Substitutions in a minibinder against a DUF3788 family protein

The target was a DUF3788 family protein from a Gemmatimonadales bacterium: MGRSNAYWAGNRYADGSLTPLPEAPLEDLPAAPAARFRLLRSGLLAIDEVVEVVRFMGATWRWAWEYGVGNRKLCWLHVVGNELSATFTVSELEEDRLRKGARVPAGLLRALEEGQKTGPVKWCWLELGDRRAVDSFIRLARRKAEWLAERPVTHRKTRARAEPSAAEDDAIEAE

The starting design was a 65-residue minibinder: SRSSSSSSSSSSRSSRRRSFFDAILYALLRYLKYLLEFYEDEMDDDEIDKIQFMILQIEQYLNEQ

In silico complex, binder last:
């Protein structure tokens, strides 16, 4: 299941006109969750070619810390009250790989079971309430990045849109 | 004017309006899923993510009604 509107109402960063600094949770959270946020951010930013974007995800999710490689998203971190959570997606193949791998932490297994399908992917939510959860989530994000790297970005859509307007228009009959 | 029974009409109109809004959201939901099923190859990853996020948000809203 997805998260309720009541849950998102607790997002510490609710004002769409006030962009949080990327480091803001380090200053705004109590020591323990701040330390977990620091660890999460460090671990995620260590992933090759990852880009962090602090993004307003609309009136429901509000501000989130988005991590992706190119146009492909790995996860979103949320700061709700004094707690941290993550949203991530899995394809059927990715879920199968996670379930067939080494022992799956109980929290991750629950997130997979309770996720919400929106077509080819399932949206999953995970509490990041302790160091173990943080460490296992960073490992999941690294694995997802590796799996995305196995599948090159599809440029057909971009090339198709560009080609009708681009160089083949030299075939505009030299007009 | 004074002949309109606002409480009765208000309740009926409010219920119908909410039902109509939900019907629009269900129609939009079907359209978004249709786009993913039949036009995914014509979209880049960012467009696909936006549509999937919209589906998620609509479904969460409808589940809370």
């Amino acid at each position: 299941m997805g998260r309720s509107n009541a849950y998102w109402a607790g997002n510490r960063y609710a004002d769409g006109s006030l962009t949080p600094l990327p480091e803001a949770p380090l200053e705004d959270l109590p020591a323990a969750p701040a330390a977990r946020f620091r660890l999460l951010r460090s671990g995620l930013l260590a992933i090759d070619e990852v880009v962090e974007v602090v993004r307003f995800m609309g009136a429901t999710w509000r501000w989130a810390w988005e991590y992706g490689v190119g146009n492909r998203k790995l996860c979103w971190l949320h700061v709700v009250g004094n707690e941290l959570s993550a949203t991530f997606t899995v394809s059927e193949l990715e879920e199968d790989r996670l379930r067939k791998g080494a022992r799956v932490p109980a929290g991750l297994l629950r997130a997979l079971e309770e996720g919400q399908k929106t077509g080819p992917v399932k949206w999953c939510w995970l509490e990041l309430g302790d160091r173990r959860a943080v460490d296992s989530f960073i490992r999941l994000a690294r694995r997802k990045a590796e799996w995305l790297a196995e599948r090159p970005v599809t440029h057909r859509k971009t090339r198709a849109r560009a080609e009708p307007s681009a160089a083949e228009d030299d075939a505009i009959e030299a007009e | 004017s004074r002949s309109s029974s606002s409480s009765s009409s208000s309740s009926s109109r409010s219920s119908r309006r909410r039902s109509f809004f939900d019907a629009i959201l269900y129609a939009l939901l079907r359209y978004l899923k249709y786009l993913l099923e039949f036009y995914e190859d014509e979209m880049d990853d960012d467009e696909i993510d936006k549509i999937q996020f919209m589906i998620l948000q609509i479904e969460q809203y409808l589940n809370e009604q």

The binder's second helix lay across a largely hydrophobic patch formed by target Met57, Trp61, Val121 and Trp123. Around it, the target offered polar Asn5, Asn71, Gln116 and Thr118, and positively charged Arg72 and Lys73. All structures and effects described here were computed, and none was measured by experiment.

The first variant, Leu56Tyr, replaced a leucine that rested against target Gln116, Thr118 and Trp123. The substitution was predicted to reduce affinity relative to the starting design and was dropped. The variant had no reliable placement on the target, possibly because tyrosine was too large for the space.

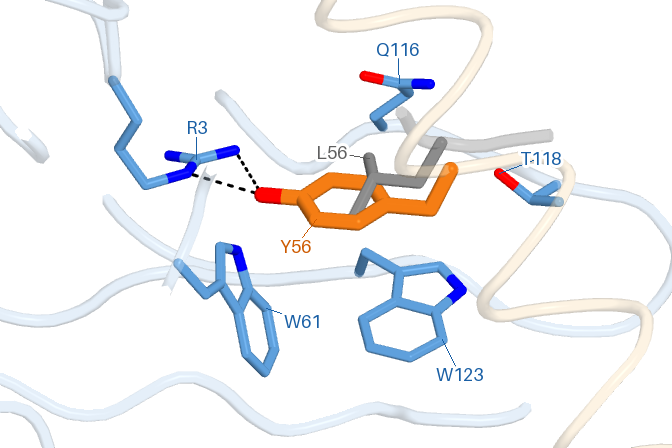
Leu56Tyr, with the old side chain in gray, the new one in orange, and target residues including Gln116, Thr118 and Trp123 in blue. Dashes in these pictures mark polar contacts in a single prediction; only those that persist from model to model count as bonds in the text.

Glu64Thr removed a glutamate that hydrogen-bonded to the side chain and backbone of target Asn5. In silico it looked like a downgrade and was set aside. No dependable bound arrangement emerged. Threonine, which branches close to the backbone, may have unsettled the end of the helix.

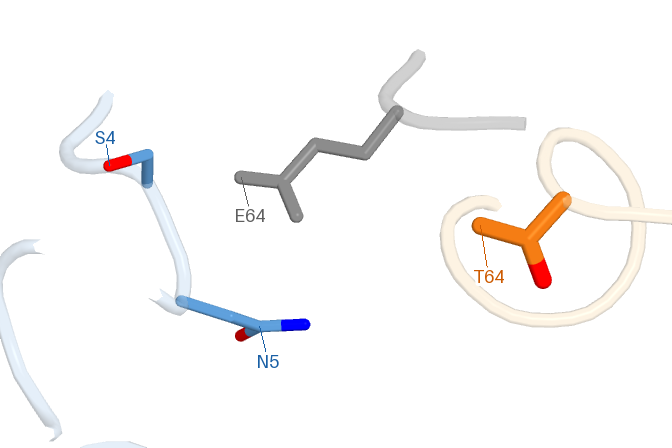
Glu64Thr, overlaid on the earlier design's pose, with target Ser4 and Asn5.

Ile48Val trimmed a second-helix residue that had no consistent contact with the target. It was predicted to weaken binding, so isoleucine stayed. The binder's position became uncertain, and the contacts did not explain why.

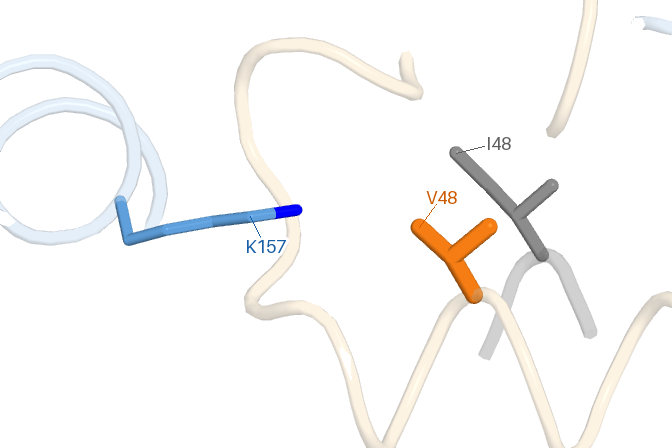
Ile48Val with target Lys157.

Asp45Leu replaced an aspartate that lay against target Asn71 and formed a salt bridge with target Arg72. Modelled binding was weaker than in the starting design, and the variant was discarded. Its placement was unreliable, plausibly because leucine could not pair with the arginine's charge.

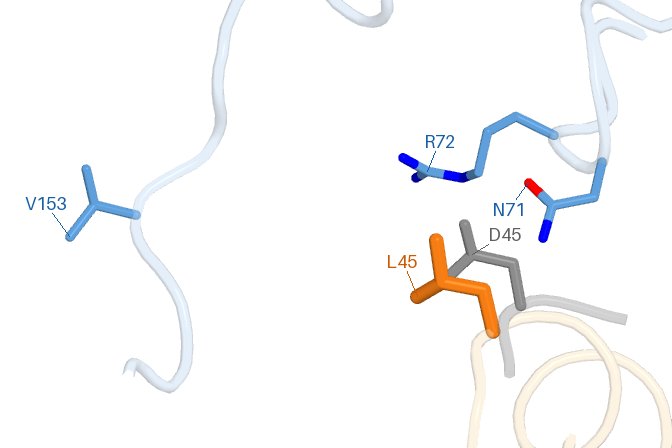
Asp45Leu with target Asn71, Arg72 and Val153.

Asp46Lys reversed the charge of the next residue, which touched target Asn71 and made a salt bridge with target Lys73. The substitution lowered predicted affinity and was not kept. The complex could not be modelled with confidence, and repulsion between the lysines was a likely cause.

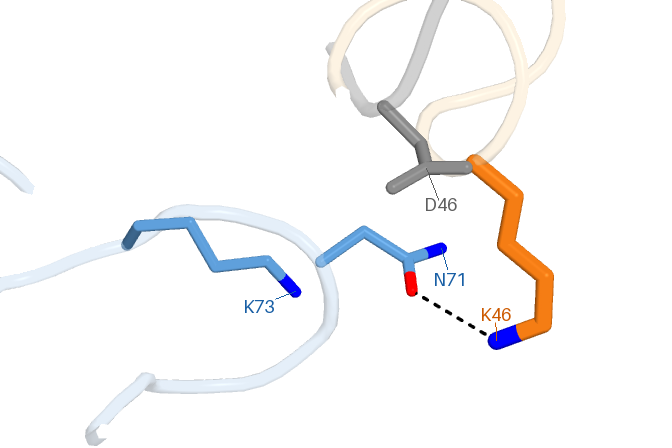
Asp46Lys with target Asn71 and Lys73.

Gln52Ser shortened a side chain that leaned on target Val121. It looked like an upgrade in silico and became the best design so far. Serine kept that contact and hydrogen-bonded to target Trp123 and to the side chain and backbone of target Thr118. Binder Leu36 and Glu40, in the first helix, now reached target Pro120, and binder Leu56 met target Trp61. The small residue probably let the binder sit closer while placing a hydroxyl among polar partners.

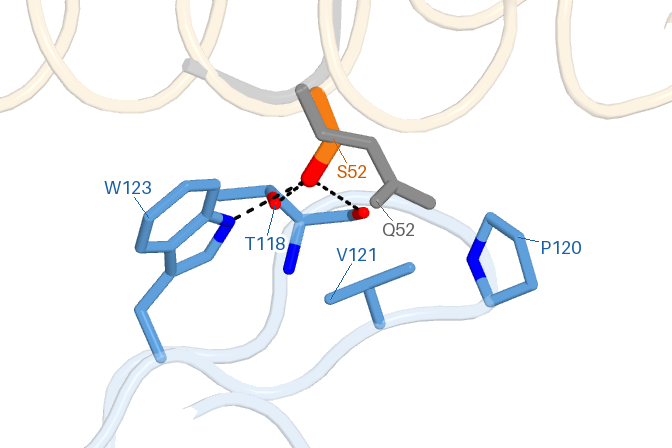
Gln52Ser with target Thr118, Pro120, Val121 and Trp123.

On that background, Gln60Arg replaced a glutamine that only grazed target Gly2, Arg3, Trp61, Gln116 and Trp125. The screen predicted weaker binding, and the substitution was dropped. No trustworthy pose was found. A long, positive side chain may have been hard to accommodate near target Arg3.

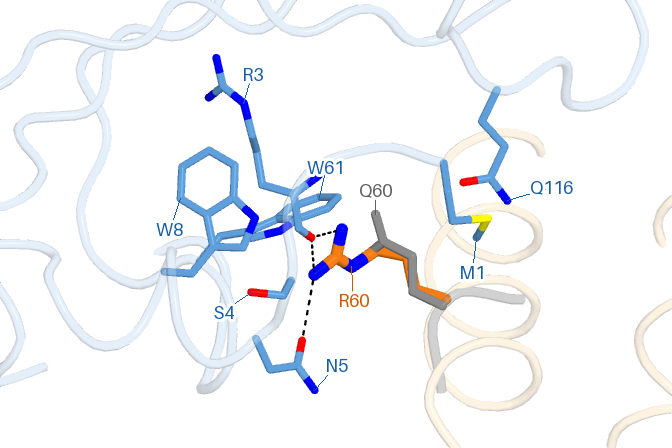
Gln60Arg with target residues including Arg3, Trp61 and Gln116.

Asp44Thr changed a binder loop residue in marginal contact with target Asn71 and Lys157. Computed binding was about as strong as in the best design so far, which was retained. Threonine made no lasting contact, suggesting that this side chain contributed little.

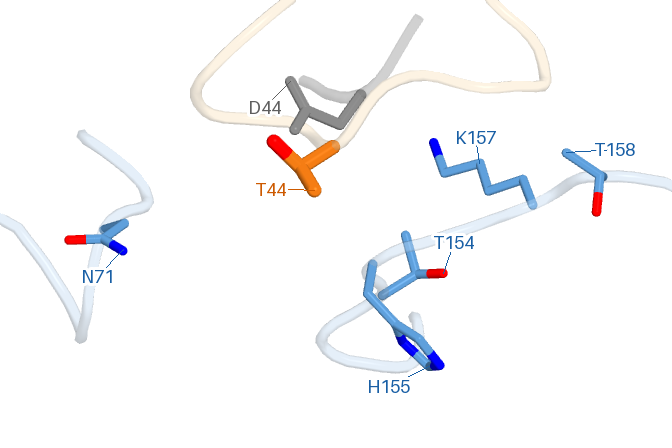
Asp44Thr with target residues including Asn71, His155 and Lys157.

Gln60Asn shortened the glutamine that brushed target Gln116 and its surroundings, keeping the amide group. The substitution enhanced predicted affinity and was carried forward with Gln52Ser. Asparagine formed a hydrogen bond to target Gln116, although binder Leu56 lost its contact with target Trp61. The shorter, less flexible side chain probably held its amide in a better position for bonding.

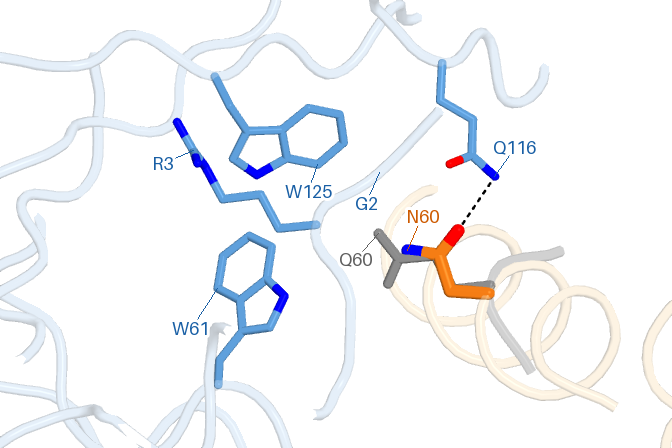
Gln60Asn with target Gly2, Arg3, Trp61, Gln116 and Trp125.

Phe53Leu removed an aromatic ring nestled among target Met57, Trp61 and Trp123. In silico this was a large downgrade, and phenylalanine stayed. Leucine still touched the tryptophans but lost the methionine, and the binder shifted. The patch seemed to need the ring's breadth as well as its hydrophobicity.

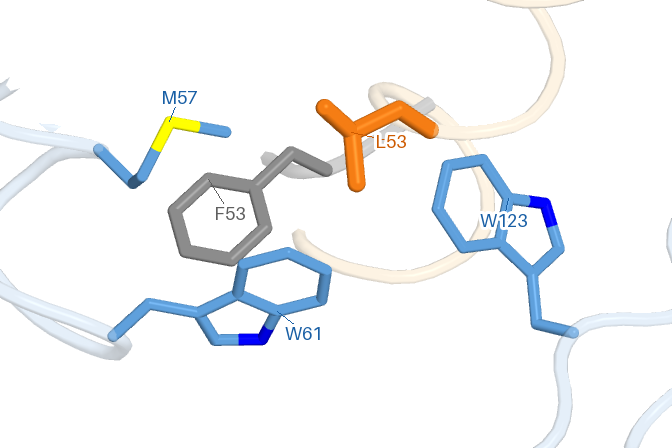
Phe53Leu with target Met57, Trp61 and Trp123.

Asn60Asp put an acid of similar size in place of the amide bonded to target Gln116. It was predicted to weaken binding and was rejected. Aspartate only skimmed target Gly2, Arg3 and Gln116, the binder moved, and its Leu56 lost contact with target Trp125. Unlike asparagine, a charged aspartate side chain cannot donate a hydrogen bond, which may have accounted for the loss.

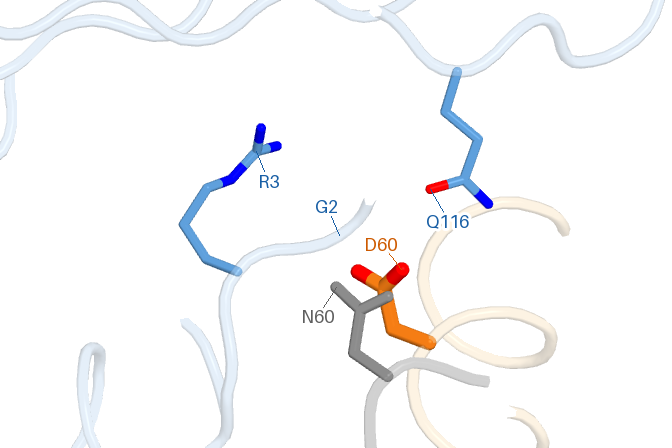
Asn60Asp with target Gly2, Arg3 and Gln116.

Asp49Ile replaced an aspartate that scarcely reached target Lys73, Val121 and Trp123. Predicted binding was far stronger than in the best design so far, and the substitution joined Gln52Ser and Gln60Asn. Isoleucine packed against target Trp76, Val121 and Trp123, and binder Asp46 regained the salt bridge with target Lys73 seen at the start. The gain probably came from covering a hydrophobic surface with a matching side chain, where a carboxylate would have been costly to bury.

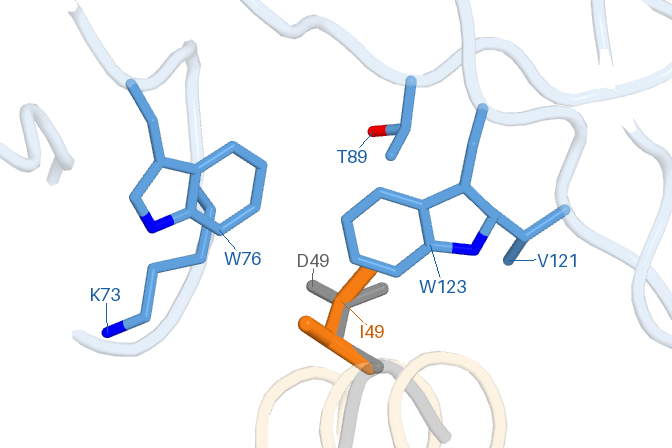
Asp49Ile with target Lys73, Trp76, Thr89, Val121 and Trp123.

Asp45Glu lengthened an acid that by then formed salt bridges with target Arg72 and Arg151. The substitution reduced computed affinity and was not adopted. Glutamate kept the same partners, so the contacts did not explain the result, though a more flexible side chain may have cost more to hold in place.

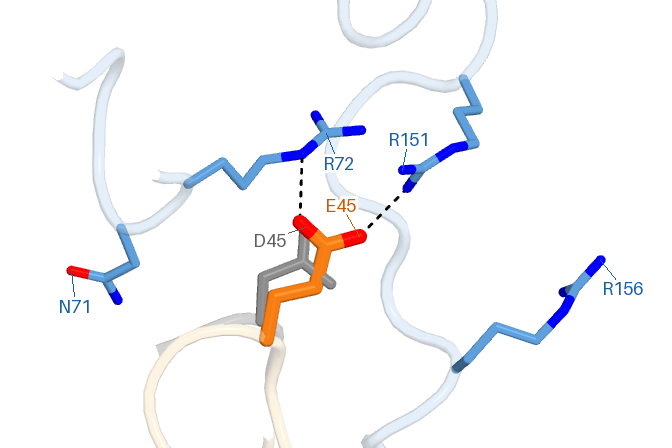
Asp45Glu with target Asn71, Arg72, Arg151 and Arg156.

Asn63Thr altered a residue near the binder's C-terminus that had no persistent target contact. It looked like a wash in silico and was left out. Threonine found no partner either, consistent with a position outside the interface.

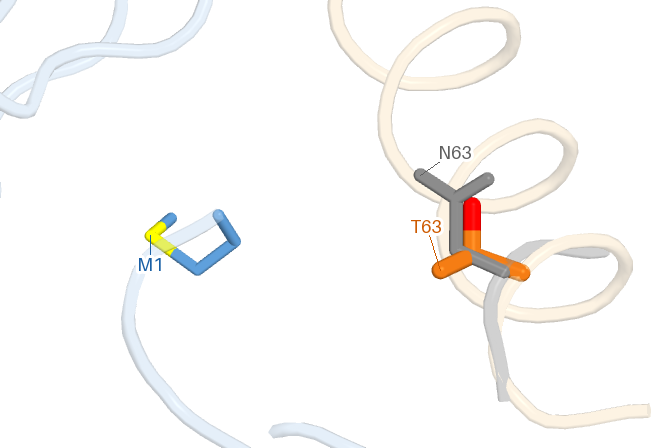
Asn63Thr with target Met1.

Glu64Met replaced the glutamate that lay against target Ser4 and hydrogen-bonded to target Asn5. It was predicted to leave binding about unchanged and was not carried forward. Methionine made no steady contact, so the glutamate's bonds appeared dispensable in this design. The earlier loss with threonine may have reflected its poorer fit to a helix or the less secure starting interface.

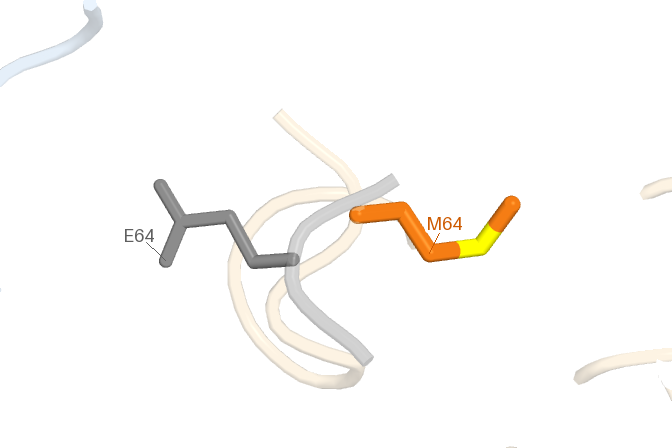
Glu64Met, with the old binder overlaid on the new pose and no target residue close enough to draw.

Ile48Glu introduced a charge where isoleucine now lightly touched target Pro120 and Val121. Modelled binding was weaker than in the best design so far, so isoleucine was kept. Glutamate settled against target Pro120, but binder Glu40 lost that proline, and binder Ile49 and Ser52 lost target Val121. The substitution seemed to disturb nearby packing. Together with the valine result, this suggested a supporting role for the full isoleucine side chain.

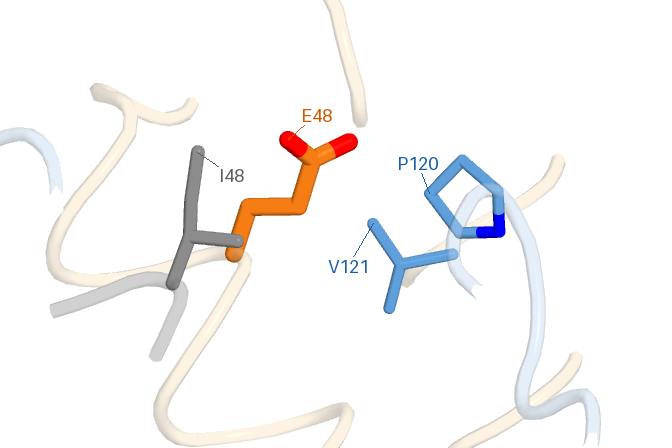
Ile48Glu with target Pro120 and Val121.

Ile55Val shortened a side chain resting on target Thr118. The substitution was roughly neutral for predicted affinity and was not retained. Valine kept that contact and binder Leu36 gained one with target Gly119, while binder Ser52 lost its packing on target Val121 and the hydrogen bond from its own backbone to target Thr118. These changes may have offset each other.

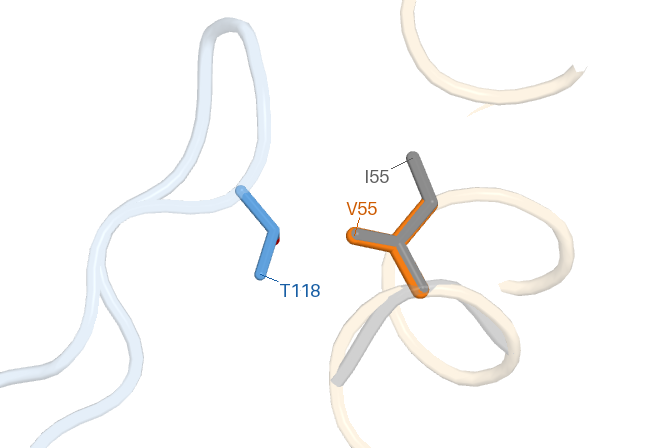
Ile55Val with target Thr118.

The best design overall combined Asp49Ile, Gln52Ser and Gln60Asn. It had a confidently modelled interface and was predicted to bind far better than the starting design: SRSSSSSSSSSSRSSRRRSFFDAILYALLRYLKYLLEFYEDEMDDDEIIKISFMILQIENYLNEQ

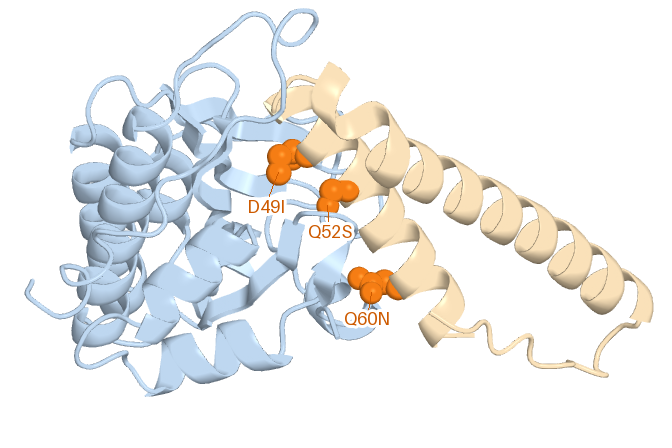
The final complex, with the target in pale blue, the binder in pale orange, and the side chains that differ from the start as orange spheres.

The predictions favored a binder whose second helix presented a hydrophobic face with a small polar residue set into it. On that face, Ile49 covered target Trp76, Val121 and Trp123, aromatic Phe53 spanned target Met57, Trp61 and Trp123, and Leu56 fitted against target Gln116, Thr118, Trp123 and Trp125. Among them, binder Ser52 hydrogen-bonded to target Thr118 and Trp123. At one end of the helix, aspartates at binder positions 45 and 46 suited target Arg72, Arg151 and Lys73. Toward the other, a short neutral amide at position 60 suited target Gln116.

Binder positions 44, 55 and 63 tolerated the substitutions tried, and position 64 tolerated methionine, though threonine fared worse there in the starting design. The predictions argued most strongly against trading the ring at 53 for leucine or leaving an acid at 49. They also disfavored glutamine at 52, tyrosine at 56, a charged residue at 60, valine or glutamate at 48, leucine or a longer acid at 45, and a positive charge at 46.